The binder covered a largely helical surface of the phage gp6-like head-tail connector protein. Valine, isoleucine and leucine side chains made up much of this surface, with charged residues near the N-terminus and in the middle of the chain, and a threonine and a glutamine on a helix toward the C-terminus.

Target sequence: MSVTVERFKKAMNLDDVEEEDELIEGYLAAAEHSIKTAVGEDKLGNFYARKIVASLLDVAVIAVAGSYYTYRLSLSDAQAYPINLTSNAIIGQLRGLYDVFMEGEDE

Starting design, a 78-residue minibinder: SNPRPLRRALRTLLQQARQGMLSDEFIEMLIEAAELYTEELDPRRDPRSYRILRRYAARFKRVLRRQKRRERRRRRRQ

Co-folded model of the target and the binder:
Amino acid sequence: MSVTVERFKKAMNLDDVEEEDELIEGYLAAAEHSIKTAVGEDKLGNFYARKIVASLLDVAVIAVAGSYYTYRLSLSDAQAYPINLTSNAIIGQLRGLYDVFMEGEDE
Amino acid sequence: SNPRPLRRALRTLLQQARQGMLSDEFIEMLIEAAELYTEELDPRRDPRSYRILRRYAARFKRVLRRQKRRERRRRRRQ
């Protein structure tokens, strides 16, 4: 996992929040799992280690975990992190890269 | 292959960035992802996605510079 709690806090403008590290770790892990399930398994460990894939994954993880965090806080008063629409577009790009990568790897 | 969902997502993110809704850190992540993806693409095989990514990376960079300038002004009051 390349998105740390510290990086999540920076991305979400939560640098002053001190007490929620374990909760945020759970959101990050859940987000990463959800995205990798939608994209595909990396049995050899070669796909998700690629720089572009890791970079896209990090953006998607922040988007998904951010929505989990925002939803938990208030539902009505918390400003939803406004990038939820983007996670689906990124997953689509990752699925495309995955299909091409796995075709080449099988050969 | 269809660049329309990619363009739509980037346009929405740019609008949010211009409204001050996205952190420096997140905008920096978007720029890095766009530049890396541009390097991954062959512009002869997918010229539309290549142009879209280059265009939006430049736009995000301009927004980030403006936002960082604003933050620097706040810091100088300390």

All structures and binding outcomes described here were computed, and none came from an assay. Each variant was made from the best design so far, called the reference, and compared with it.

## Variant 1: E32D/L36F

The prediction was that E32D/L36F greatly weakened binding. Both positions lay on binder helix 2, where Glu32 had only grazed the target's Ser55 and Leu36 had rested against its Lys51 and Ile52. The changes shortened the acid and replaced the leucine with a bulkier ring. The variant could not be placed on the target with confidence, and this pair alone did not show which change was responsible. The starting design remained the reference.

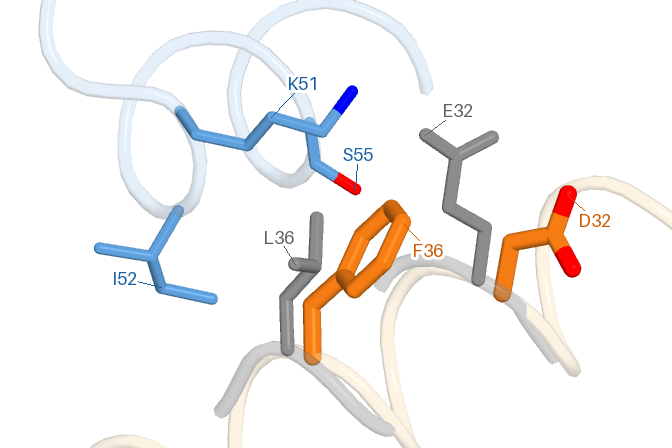
L36F and E32D beside target Lys51, Ile52 and Ser55, with old side chains in gray, new ones in orange and target residues in blue. Here and below, any dashes link polar atoms that lie close in one sampled model; the text counts only contacts that most of the models share.

## Variant 2: L36F

Assessed alone, L36F was predicted to bind far less strongly than the reference. Again no reliable binding geometry emerged, so this change was sufficient for a large loss without E32D. The space beside target Lys51 and Ile52 probably suited a leucine better than a rigid, wider ring. Leu36 was kept.

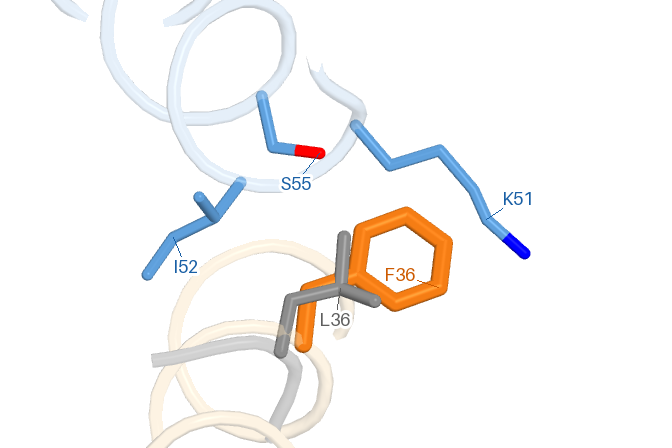
L36F with target Lys51, Ile52 and Ser55.

## Variant 3: E25W/E32P

E25W/E32P was a large loss for modelled binding. Glu25, on binder helix 2, had formed a salt bridge with target Arg7 and lain against Arg7, Lys10 and Ala11. Tryptophan removed that charge and added bulk, while proline at position 32 removed a backbone hydrogen-bond donor within the helix. A distorted helix was a plausible cause, but the variant gave no trustworthy complex and the changes were not separated. Neither was kept.

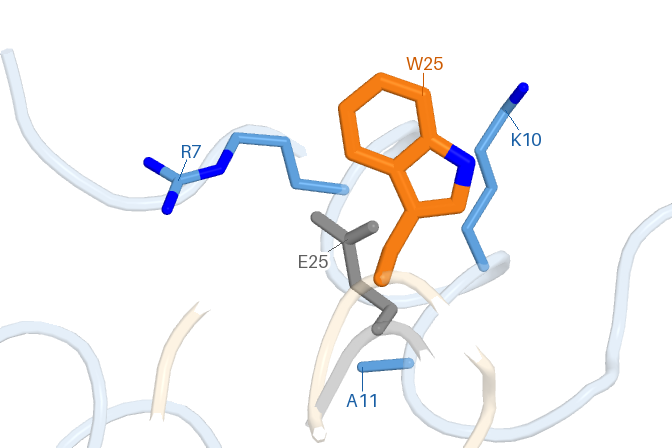
E25W with target Arg7, Lys10 and Ala11.

## Variant 4: L6T/M29D

With L6T/M29D, the binder was expected to bind much less tightly. Leu6 on binder helix 1 had merely brushed target Gln93, whereas Met29 on helix 2 had nestled among target Arg7, Asp58, Val59 and Ile62. Aspartate there would put a short, charged group beside hydrophobic residues and another acid. That made M29D the likelier cause, although L6T was not excluded and the new contacts could not be determined. The reference stayed as it was.

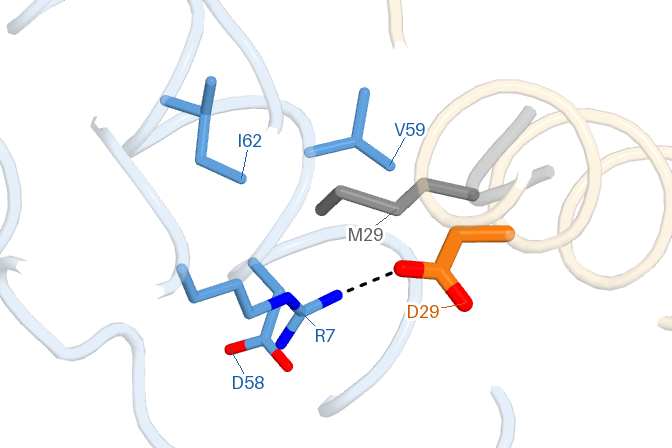
M29D with target Arg7, Asp58, Val59 and Ile62.

## Variant 5: F26Y/M29Y

The F26Y/M29Y substitutions sharply reduced predicted affinity for the target. Phe26, on binder helix 2, had contacted target Val59, Ile62 and Ile83, sharing the valine and Ile62 with binder Met29. The tyrosines may have crowded this hydrophobic patch or buried hydroxyl groups without partners. No dependable placement was found to distinguish these ideas, and both changes were dropped.

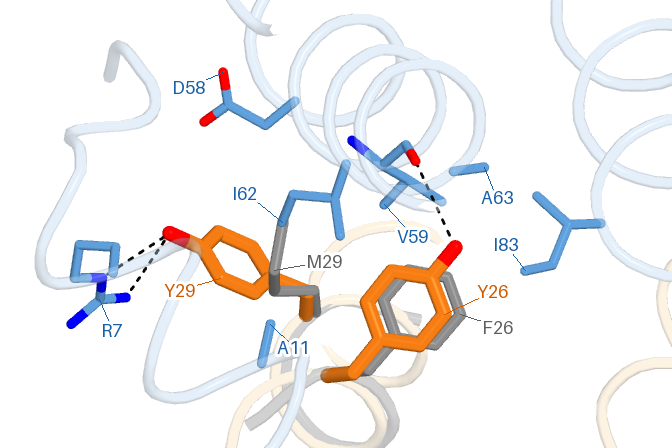
M29Y and F26Y among target residues including Asp58, Val59, Ile62 and Ile83.

## Variant 6: P5G/M21R

The calculations suggested that P5G/M21R strengthened binding. Pro5, on binder helix 1, had made marginal contact with target Ala89, and Met21, in the following loop, had leaned on target Pro82. Neither Gly5 nor Arg21 held a steady contact with the target, so the contacts did not explain the gain. Glycine may have relaxed the start of the helix, or arginine may have suited an exposed loop. Both changes were carried into the new reference.

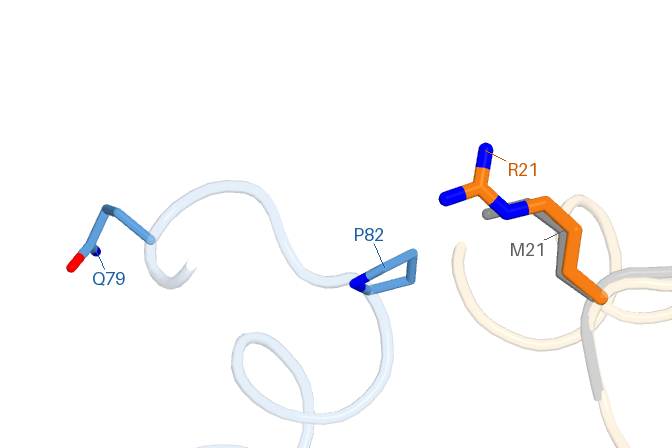
M21R with target Gln79 and Pro82.

## Variant 7: S23K

When its binding was computed, the S23K variant bound far less strongly than the reference. Ser23, in the binder loop before helix 2, had hydrogen-bonded to the backbone of target Lys10 and Ala11 while sitting against Ala11. Such a close approach suits a small hydroxyl side chain, and a long lysine probably could not reproduce it. The variant had no convincing bound arrangement, and Ser23 stayed.

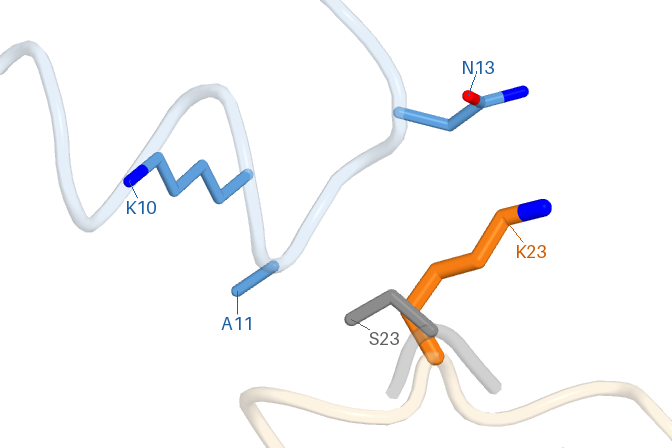
S23K with target Lys10, Ala11 and Asn13.

## Variant 8: L22F

L22F was a loss for predicted binding. Leu22, in the same binder loop, had touched target Ile83, but phenylalanine found no lasting contact. Farther away, binder Tyr37 stopped packing against target Gln93, which suggested that the larger ring had shifted how the binder sat. The change was not kept.

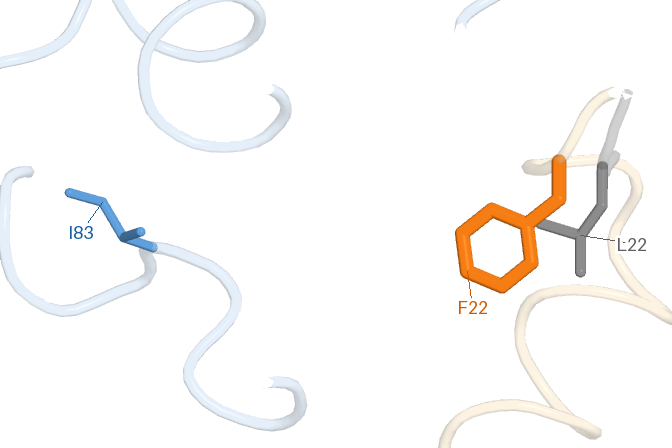
L22F with target Ile83.

## Variant 9: E25Y

With E25Y, the binder was expected to bind more tightly. In the reference, Glu25 had formed salt bridges with target Arg7 and Lys10. Tyrosine gave these up, but hydrogen-bonded to Arg7 and still lay against Arg7, Lys10 and Ala11. Its ring probably offered a broader surface to the long basic side chains while retaining a polar tip.

Elsewhere, binder Ala9 and Thr12 came against target Thr86 and binder Phe26 reached target Ala11, while binder Met29 lost touch with target Arg7. This variant became the reference. It also suggested that the lost charge alone had not explained the result for E25W/E32P.

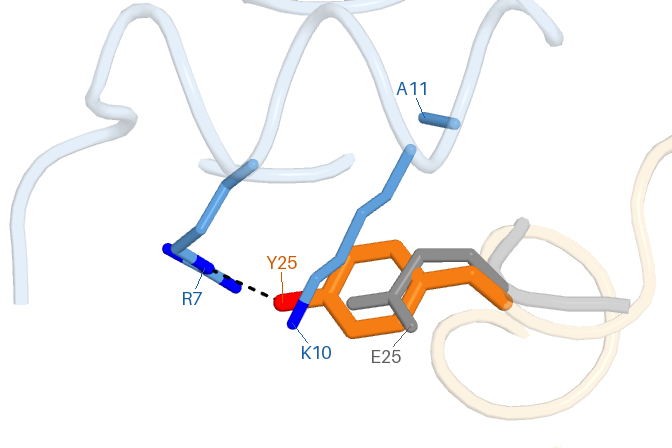
E25Y with target Arg7, Lys10 and Ala11.

## Variant 10: T12V

The T12V substitution was roughly neutral for computed affinity. Thr12, on binder helix 1, had contacted target Pro82 and Thr86. Valine, similar in shape but lacking the hydroxyl, kept only Pro82. Neither the hydroxyl nor this position's contact with Thr86 therefore seemed essential. The reference retained threonine.

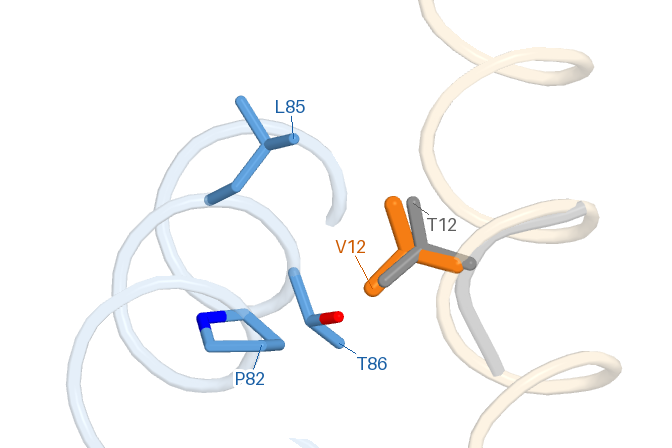
T12V with target Pro82, Leu85 and Thr86.

## Variant 11: R21Q/Y37F

The prediction was that R21Q/Y37F weakened binding. Binder loop position 21 had no stable target contact with either side chain. On helix 2, Phe37 preserved the tyrosine's packing against target Ile52, Gln93 and Leu97 but lost its hydrogen bond to Gln93. The missing hydroxyl was the simplest explanation, although an indirect effect of R21Q remained possible. Neither change was carried forward.

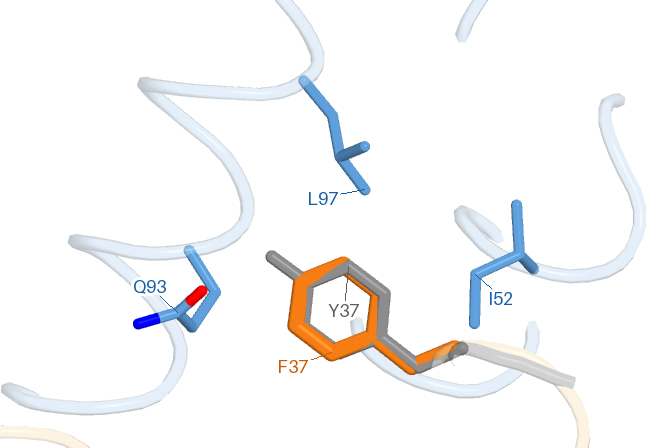
Y37F with target Ile52, Gln93 and Leu97.

## Variant 12: A9T/S23L

The A9T/S23L variant was modelled as binding far less strongly than the reference. Ala9, on binder helix 1, had sat against target Thr86, where a branched threonine might have been cramped. Leucine at binder position 23 could not supply the serine's side-chain hydrogen bonds to the target backbone. No reliable complex was obtained, echoing S23K, but A9T may also have contributed. Both were discarded.

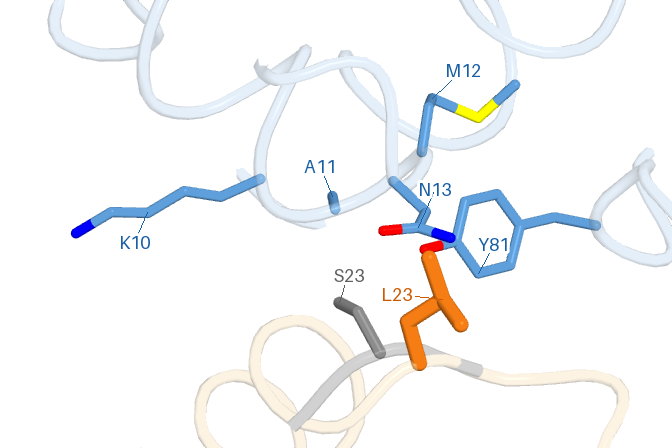
S23L with target Lys10, Ala11, Met12, Asn13 and Tyr81.

## Variant 13: T12V/Y37W

T12V/Y37W was a large loss for predicted binding. Binder Val12 touched target Pro82 and Leu85 in place of Pro82 and Thr86. Binder Trp37 still met target Ile52 and Gln93, but exchanged Leu97 for Leu56 and made no hydrogen bond to Gln93. Because T12V alone had been about neutral, tryptophan was the probable cause, its larger ring apparently unable to sit as tyrosine had. The reference was unchanged.

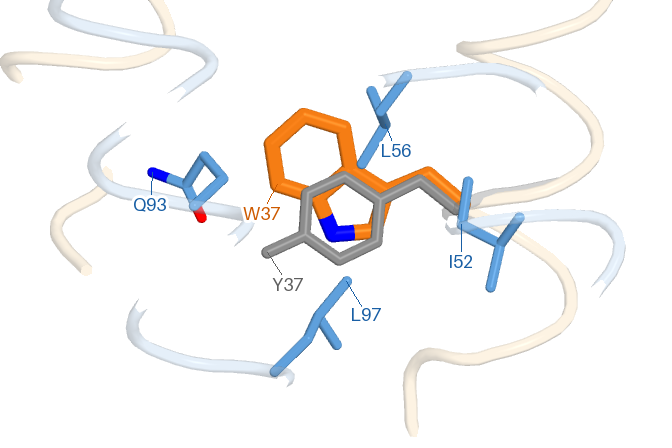
Y37W with target Ile52, Leu56, Gln93 and Leu97.

## Variant 14: L13H/L22M

With L13H/L22M, the binder was expected to bind much less tightly. Leu13, on binder helix 1, had packed against target Ile83 and Thr86, and histidine kept only Thr86. In the binder loop, Met22 lost the leucine's faint contact with target Ile83. Binder Ala9 and Thr12 also came away from target Thr86. The more polar histidine may have loosened helix 1 from the surface, though its effect was not isolated. Neither change was kept.

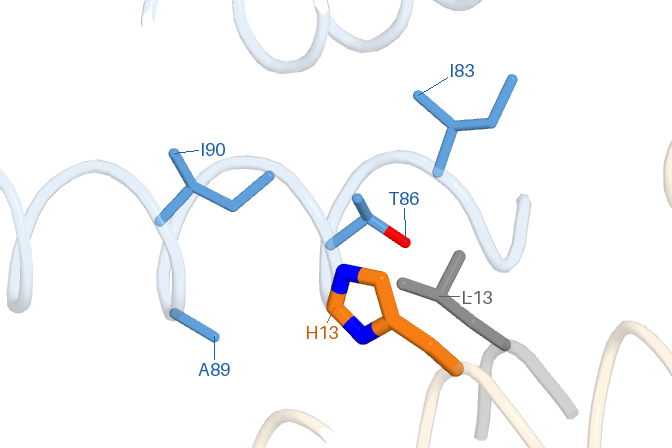
L13H with target Ile83, Thr86, Ala89 and Ile90.

## Variant 15: R18E/R55E

The R18E/R55E substitutions left predicted affinity about the same. Binder Arg18 on helix 1 and Arg55 on helix 3 had no persistent target contacts, and neither did the glutamates. Tolerance of these charge reversals was consistent with both positions lying outside the interface. The reference kept its arginines.

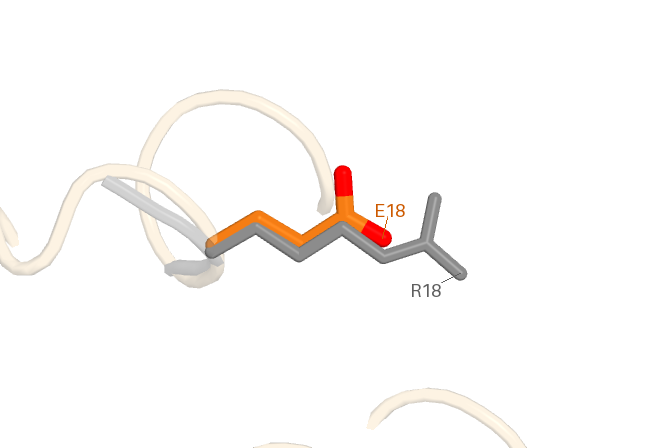
R18E, with no target residue near enough to be drawn.

## Variant 16: L13Y/A33L

The calculations suggested that L13Y/A33L strengthened binding. Binder Tyr13 exchanged the leucine's contact with target Ile83 for Val59, stayed against Thr86 and added a hydrogen bond to it. On binder helix 2, Ala33 had only skimmed the target, whereas Leu33 packed against target Ser55, Leu56 and Val59, apparently filling spare room.

Binder Asn2, Gly5 and Leu6 also gained backbone hydrogen bonds to target Gln93, while binder Leu36 lost contact with target Ile52. Either change, or both, could have produced the gain, and both were carried forward.

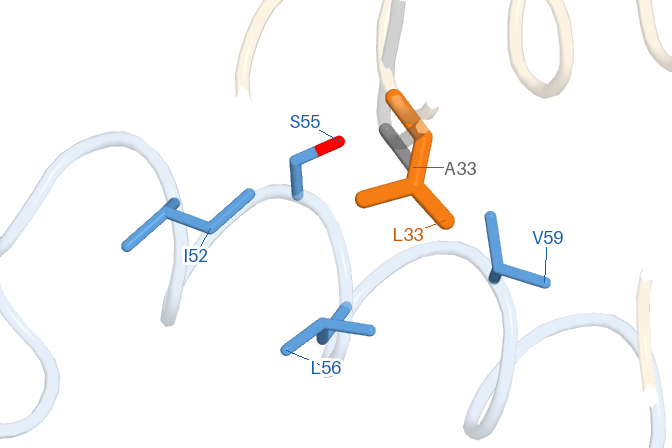
A33L with target Ile52, Ser55, Leu56 and Val59.

## The resulting design

Variant 16 was the best overall, carrying P5G/L13Y/M21R/E25Y/A33L relative to the start. Its predicted binding was far better than that of the starting design, and its interface was modelled with confidence.

Final sequence: SNPRGLRRALRTYLQQARQGRLSDYFIEMLIELAELYTEELDPRRDPRSYRILRRYAARFKRVLRRQKRRERRRRRRQ

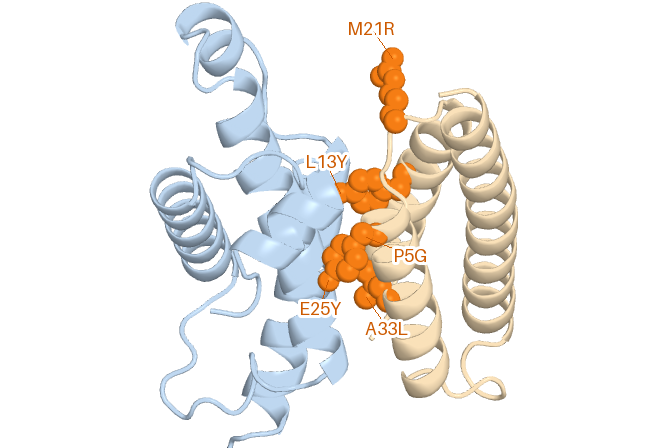
The whole final complex, with the target in pale blue, the binder in pale orange and side chains that differ from the start as orange spheres.

## What this target wanted from a binder

The predictions favored hydrophobic cover for target Leu56, Val59 and Ile62, supplied by binder Phe26, Met29, Leu30 and Leu33, with binder Leu36 against target Lys51. Around this core, they favored tyrosines that could both pack and hydrogen-bond: binder Tyr25 with target Arg7, Tyr37 with target Gln93, and Tyr13 with target Thr86. Tyr13 and Leu33 were supported only as a pair. A small hydrogen-bonding serine was preferred at binder position 23, against the backbone of target Lys10 and Ala11.

The predictions argued against phenylalanine at binder positions 22 and 36 and a long side chain at 23. Paired changes also cautioned against phenylalanine or tryptophan at 37, charged or hydroxyl-bearing groups in the core at 26 and 29, histidine at 13 and proline within helix 2. Valine at 12 and glutamates at 18 and 55 were tolerated without predicted benefit.